Designing a minibinder for a Calidithermus Roadblock/LAMTOR2 domain protein

Target, a Roadblock/LAMTOR2 domain-containing protein from Calidithermus (possibly one domain of it): MLKPGLEPLLSPFLDKPEVETAMVIGPGGAMLGQVGQMPPDPEVFTVYCRTLFSIAGVLGERTGYSTLDGLILEYRGHQLIFNRINTDHSLVLVVRGSGQLGVLRYLVQRQLPQIVEHLA

Starting design, a 90-residue minibinder: MKEKIKKLMREVRKYIKENPNAGPVGPLIEGVVEEYLVIPVVEKGEKPSKSGIMFMKRFIRVFMRLYKDNPEIQEILKFFKEVVDEAEAQ

Here is the predicted structure of the unmutated complex.
Amino acid sequence: MLKPGLEPLLSPFLDKPEVETAMVIGPGGAMLGQVGQMPPDPEVFTVYCRTLFSIAGVLGERTGYSTLDGLILEYRGHQLIFNRINTDHSLVLVVRGSGQLGVLRYLVQRQLPQIVEHLA
Amino acid sequence: MKEKIKKLMREVRKYIKENPNAGPVGPLIEGVVEEYLVIPVVEKGEKPSKSGIMFMKRFIRVFMRLYKDNPEIQEILKFFKEVVDEAEAQ
Repeated sequence: MLKPGLEPLLSPFLDKPEVETAMVIGPGGAMLGQVGQMPPDPEVFTVYCRTLFSIAGVLGERTGYSTLDGLILEYRGHQLIFNRINTDHSLVLVVRGSGQLGVLRYLVQRQLPQIVEHLA
Repeated sequence: MKEKIKKLMREVRKYIKENPNAGPVGPLIEGVVEEYLVIPVVEKGEKPSKSGIMFMKRFIRVFMRLYKDNPEIQEILKFFKEVVDEAEAQ
């Protein structure tokens, strides 16, 4: 269910026109906040997002790498950018097109501390 | 509980082996079972987290809908649900 005060922290991602959606997925795979276009079938979308991030985390566990901080999926017309907020929360950006990851990573670095504090 | 989780994983892996062209459903179930049951309960001797229980229930509900016409997946997900419900009751 939605977390009050979260969506204003996500709105700056929409200043970039290529960002279609910014959302936070929280405990149990719940969508806690979302700005921009709602993904089609949002429950399926969030379950897949959490599943993929979890499997990528298992890879780190099995190979002895540290905590998974992020995941980028590049499709032929979109990118999904995942960033770990904490154990139970992830930031997900849905981005149209390709390239410009440096700009988006900078924006994530700027916004993520405020999001982390809000969800603490 | 550990033995039920191991049995669940064996059933998932059997499905994957017997259905090599069935796409990603088996491996996705396997990954979720591994992350939320095998690693914490079987390997570490812990209880599943509340967040993990909530997610597994959501995953099962979603995948039962997506694969409603696949009786083998339905049977696996029913057993998965039994394991999750039992783990929650602990």

The site is a largely helical surface running from target E43 to R62, together with target P27 to A30, D41 and D88. The binder faces it with its second and third helices. All structures and binding outcomes here are computed, and none has been measured. Each round mutates the parent sequence, meaning the best design so far, and is compared with it.

Round 1. Good or bad for binding: M56L? Prediction: Neither good nor bad. Binder position 56, in helix 3, makes no steady contact with the target as methionine or leucine, which may be why the swap matters little. A few contacts shift elsewhere, and the starting design remains the parent.

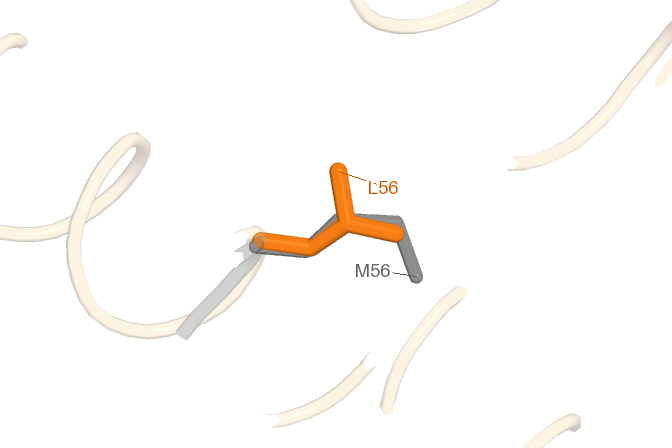
M56L, with no target residue near enough to draw; close-ups show the old side chain in gray, the new in orange and target residues in blue. Only one of the repeated predictions is pictured each time, with dashes for its possible hydrogen bonds; the description keeps to bonds found in a majority of the models.

Round 2. Does the variant with I39M, E43S and F63Y gain or lose affinity compared with the parent sequence? Prediction: It loses a great deal. In the parent, binder I39 rests against target V58, E61 and R62, binder E43 forms a salt bridge with target R62, and binder F63 lies on target V47 and Y48. The variant cannot be placed reliably on the target, and no single mutation can be blamed.

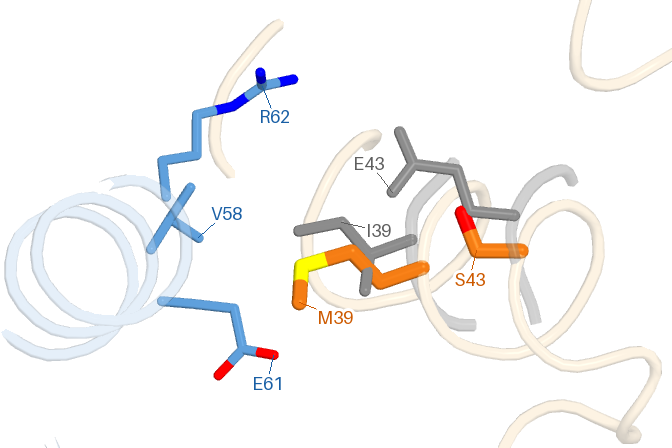
I39M and E43S with target V58, E61 and R62.

Round 3. What is the binding consequence of E43K? Prediction: Decline. The salt bridge from binder helix 2 to target R62 gives way to a lysine close to that positive arginine. Binder R13 also ends up nearby, and binder I39 loses its contact with the arginine. Repulsion in place of attraction is a likely cause.

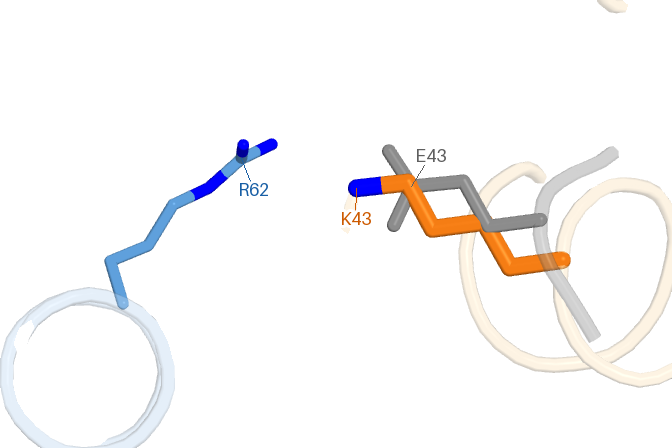
E43K with target R62.

Round 4. Could you tell me whether E43G, K44R and S51N together lose or gain affinity? Prediction: They lose affinity. The binder's salt bridges to target R62 and E61 both vanish, even though R44 keeps a positive charge. In helix 3, binder N51 still touches target P27 and hydrogen-bonds to target D88, but lacks the serine's bond to the backbone of target G28. Any of these losses could contribute.

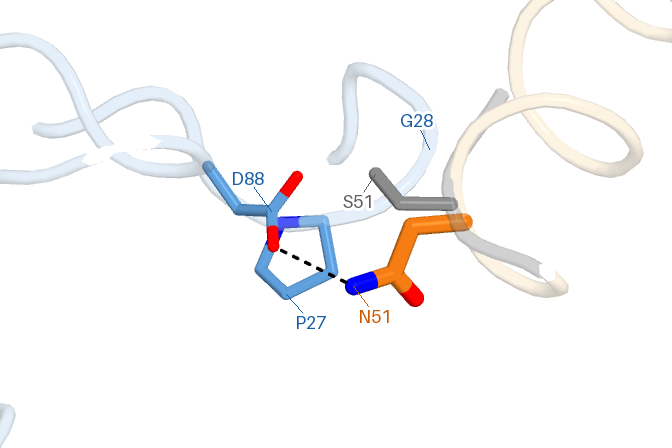
S51N with target P27, G28 and D88.

Round 5. Good or bad for binding: I39Y, S51F and F63Y? Prediction: Very bad. All three enlarge binder side chains that already touch the target, and no dependable pose emerges. Phenylalanine cannot make the hydrogen bonds of binder S51 and may crowd target P27 and G28, but its share of the effect is unknown.

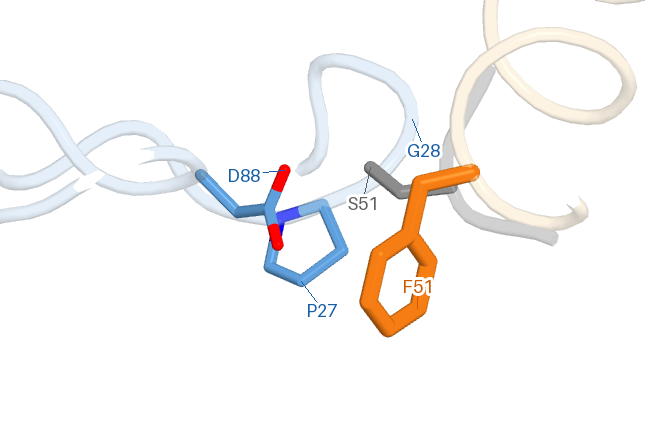
S51F with target P27, G28 and D88.

Round 6. Does the E43F variant gain or lose affinity compared with the parent sequence? Prediction: It loses affinity. The ring only grazes target R62, where the glutamate made a salt bridge, and binder I39 and F63 each give up a contact. Since a neutral residue also falls short, the negative charge itself appears useful here.

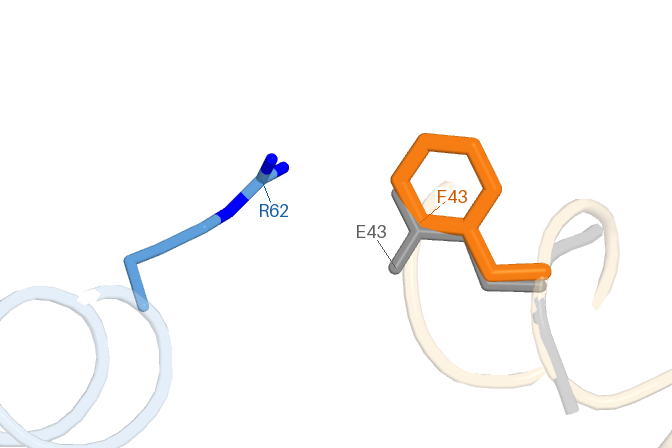
E43F with target R62.

Round 7. What is the binding consequence of E34K? Prediction: Decline. Binder E34, in helix 2, lies against target V58 and is another salt-bridge partner of target R62. The lysine variant's placement is uncertain, so its contacts cannot be read, but the result fits a preference for acidic side chains around that arginine.

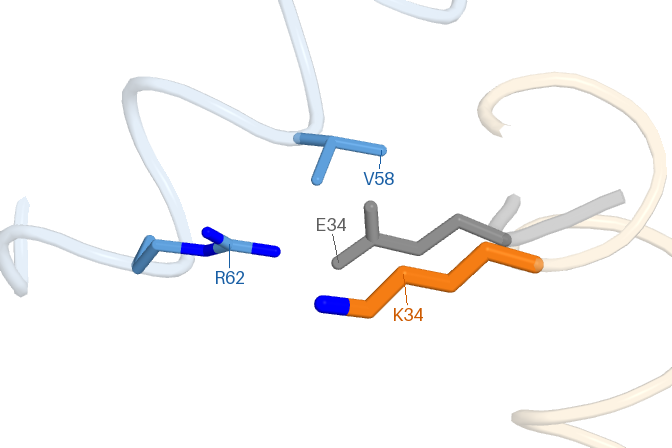
E34K with target V58 and R62.

Round 8. Could you tell me whether L28Y loses or gains affinity? Prediction: It gains affinity. The leucine in binder helix 2 packs only against target Y48, whereas the tyrosine also reaches target T51, L52 and I55. Binder L66 picks up a contact with target Y48 too. The larger ring probably covers more of this mostly nonpolar patch. This variant becomes the parent sequence.

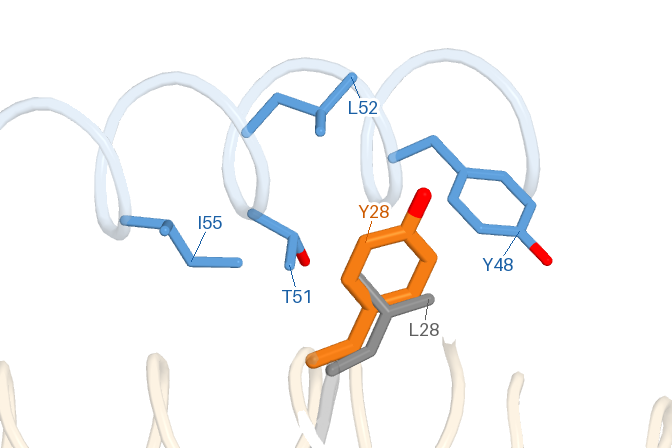
L28Y with target Y48, T51, L52 and I55.

Round 9. Good or bad for binding: Y28L, V41I and M54E? Prediction: Bad. Back as leucine, binder position 28 merely brushes target Y48, T51 and I55. Binder position 41 has no lasting target contact either way, and binder E54 sits against target G28 as the methionine did. Given round 8, losing the ring is the likeliest cause, and the parent keeps Y28.

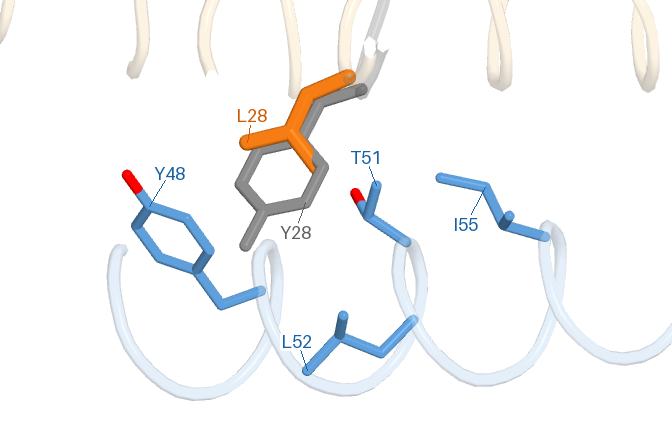
Y28L with target Y48, T51, L52 and I55.

Round 10. Does the variant with N21D, E35Y and M54E gain or lose affinity compared with the parent sequence? Prediction: It gains a great deal. Binder Y35, in helix 2, keeps the glutamate's contacts with target S54 and V58 and adds target G57. A glycine leaves room on a helix surface for a flat ring, which may explain the gain. Binder loop position 21 makes no steady contact before or after, and binder E54 now scarcely meets target G28. No mutation is tested alone, so the credit stays uncertain. All three are carried into the new parent sequence.

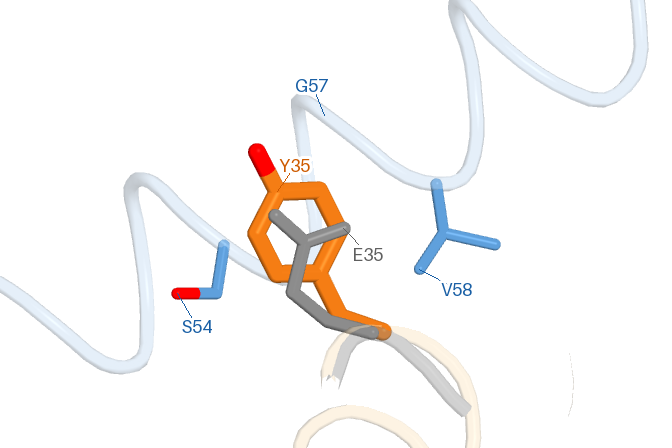
E35Y with target S54, G57 and V58.

Round 11. What is the binding consequence of Y28I, Y35K and E54I? Prediction: Decline. The modelled drop is large. Binder I28 leaves target Y48 and hardly reaches target T51 and I55, while binder K35 holds only target V58. Binder I54 restores packing against target G28, but that apparently cannot offset the removal of both rings.

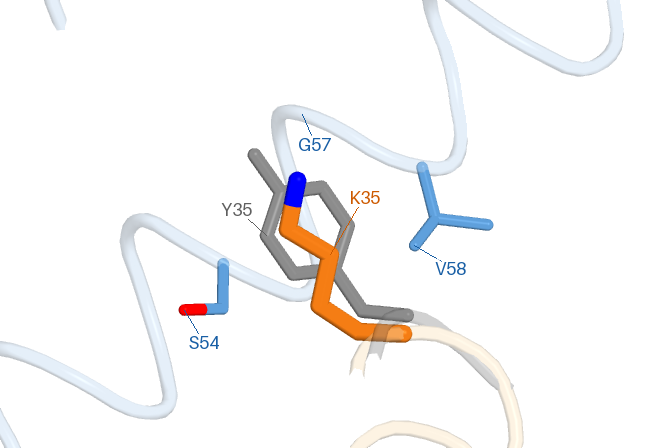
Y35K with target S54, G57 and V58.

Round 12. Could you tell me whether Y35G, Y36N and R61K together lose or gain affinity? Prediction: They lose much affinity. Binder G35 has almost no contact left. Binder N36 hydrogen-bonds to target S54, as the tyrosine did, but no longer packs there, and binder K61 preserves the salt bridge to target E43. With those polar links kept, lost ring packing is a plausible cause, though helix 3 also sheds contacts and glycine may weaken helix 2.

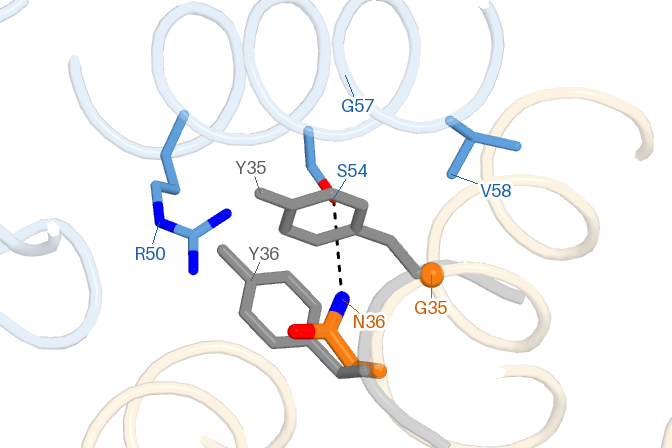
Y35G and Y36N with target R50, S54, G57 and V58.

Round 13. Good or bad for binding: F55N? Prediction: Very bad. Binder F55, in helix 3, nestles against target G28, V47 and R50. With a small polar asparagine there, the complex has no trustworthy pose. This single change suggests that the large hydrophobic side chain anchors the interface.

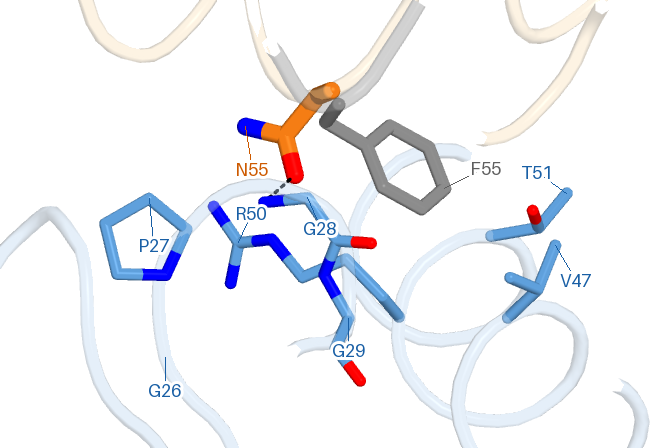
F55N with target G26 to G29, V47, R50 and T51.

Round 14. Does the variant with I39M, R58Q and R61K gain or lose affinity compared with the parent sequence? Prediction: It loses a great deal. Binder R58, in helix 3, hydrogen-bonds to the backbone of target G28, packs against target G29, A30, E43 and V47, and forms a salt bridge with target E43. The shorter, neutral glutamine reaches only that glutamate. Binder M39 and K61 keep their predecessors' contacts, so R58Q is the leading suspect, although it is not isolated and the bridge from binder K44 to target E61 also goes.

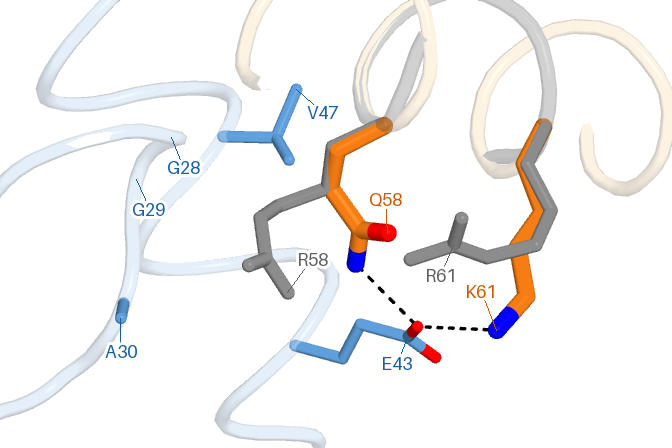
R58Q and R61K with target G28, G29, A30, E43 and V47.

Round 15. What is the binding consequence of Y36F? Prediction: Decline. The ring in binder helix 2 still lies against target S54, but without its hydroxyl the hydrogen bond to that serine is gone. No other contact changes, which suggests that this bond contributes.

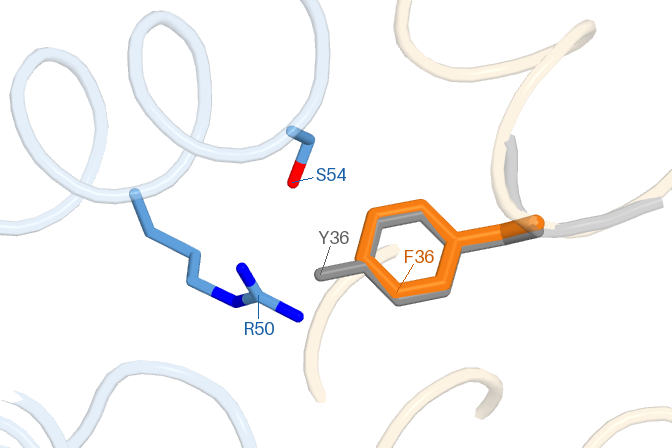
Y36F with target R50 and S54.

Round 16. Could you tell me whether E34I, Y36R and R61Q together lose or gain affinity? Prediction: They lose much affinity. The mutations remove the charges that pair with target R62 and target E43, and replace the tyrosine at target S54 with an arginine that may clash in charge with target R50. The variant finds no convincing pose, so these explanations remain tentative.

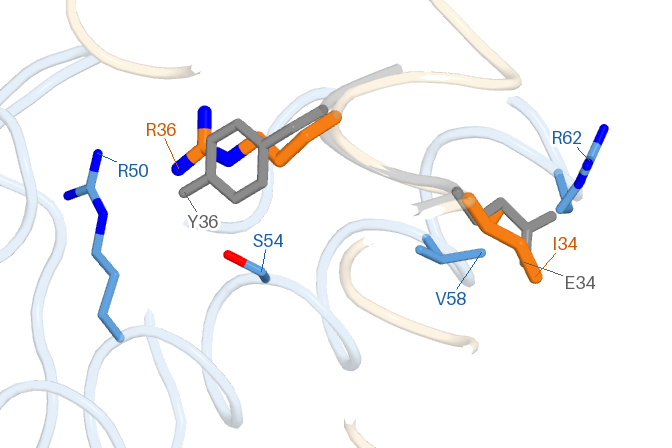
E34I and Y36R with target R50, S54, V58 and R62.

Round 17. Good or bad for binding: G31Y, S51Y and V62Y? Prediction: Very bad. In the parent, binder G31 just skims target I55 and V58, binder S51 fits beside target P27, G28 and D88, and binder V62 meets target E43, V44 and V47. The variant's position on the target is unresolved. Bulky rings may overfill these spaces, though the mutations cannot be judged separately.

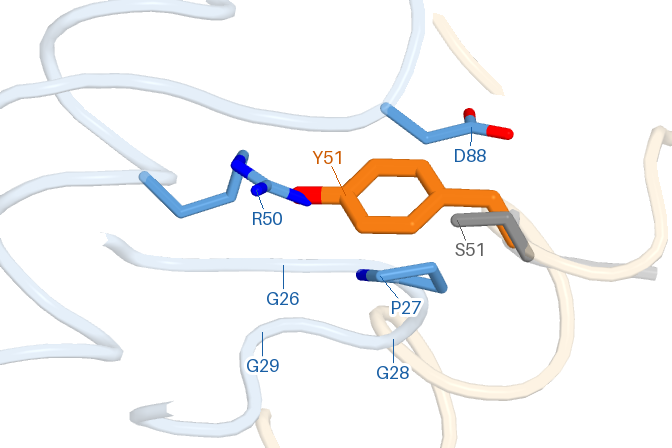
S51Y with target G26 to G29, R50 and D88, with the variant laid onto the earlier design's pose.

Round 18. Does the Y36N variant gain or lose affinity compared with the parent sequence? Prediction: It loses a great deal. Binder N36 makes only faint contact with target S54, giving up both the packing and the hydrogen bond. The predicted drop exceeds that of Y36F, implying that the ring matters as well as the hydroxyl. This mutation could also account for much of round 12.

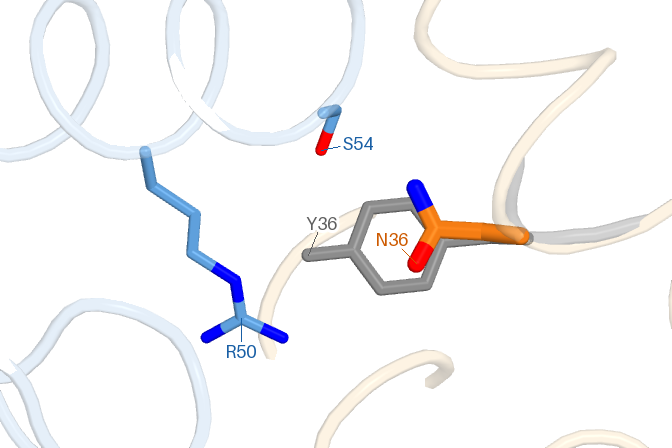
Y36N with target R50 and S54.

Round 19. What is the binding consequence of L66W? Prediction: Decline. The computed loss is large. Binder L66, in helix 3, packs against target V44 and Y48, while tryptophan keeps only the valine. Binder V62 also loses target V44, and binder F63 loses target V47, so the bulky ring probably disturbs its neighbors' fit.

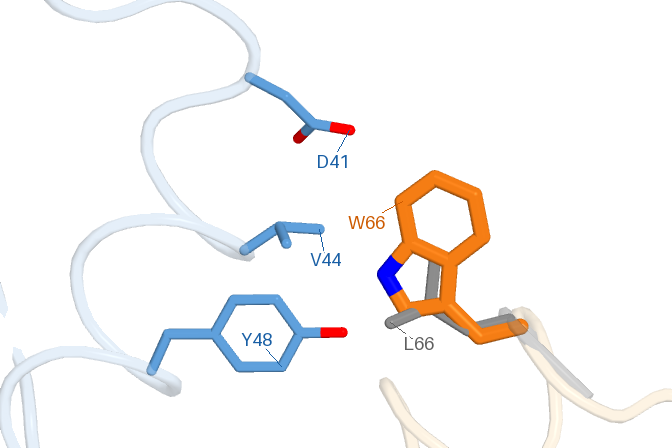
L66W with target D41, V44 and Y48.

The best design overall comes from round 10 and carries N21D, L28Y, E35Y and M54E. Its modelled interface is confident, and it is predicted to bind far better than the start.

Final design: MKEKIKKLMREVRKYIKENPDAGPVGPYIEGVVEYYLVIPVVEKGEKPSKSGIEFMKRFIRVFMRLYKDNPEIQEILKFFKEVVDEAEAQ

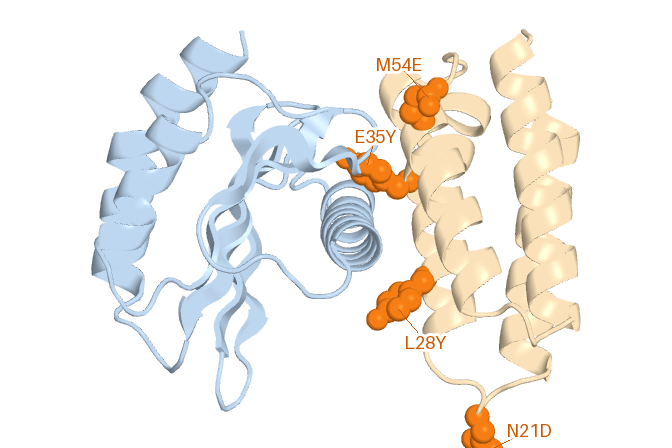
The whole final complex, with the target in pale blue, the binder in pale orange and the side chains that differ from the start as orange spheres.

What does this target want from a binder? On binder helix 2, the predictions favor aromatic rings: Y28 over target Y48, T51 and I55, Y36 with both ring and hydroxyl at target S54, and probably Y35 over target G57. They also favor acidic binder residues at 34 and 43, facing target R62. Binder I39 and K44 complete that end of the interface, though neither is tested alone.

On binder helix 3, the predictions favor a large hydrophobic F55, leucine over tryptophan at 66 and, less certainly, a long, positive R58 and a small, hydrogen-bonding S51. Binder F59, V62 and F63 cover the nonpolar patch around target V47, while binder R61 and R65 pair with target E43 and D41. The predictions argue against positive charge near target R62, shrinking the interface rings, and adding bulk where helix 3 already fits closely.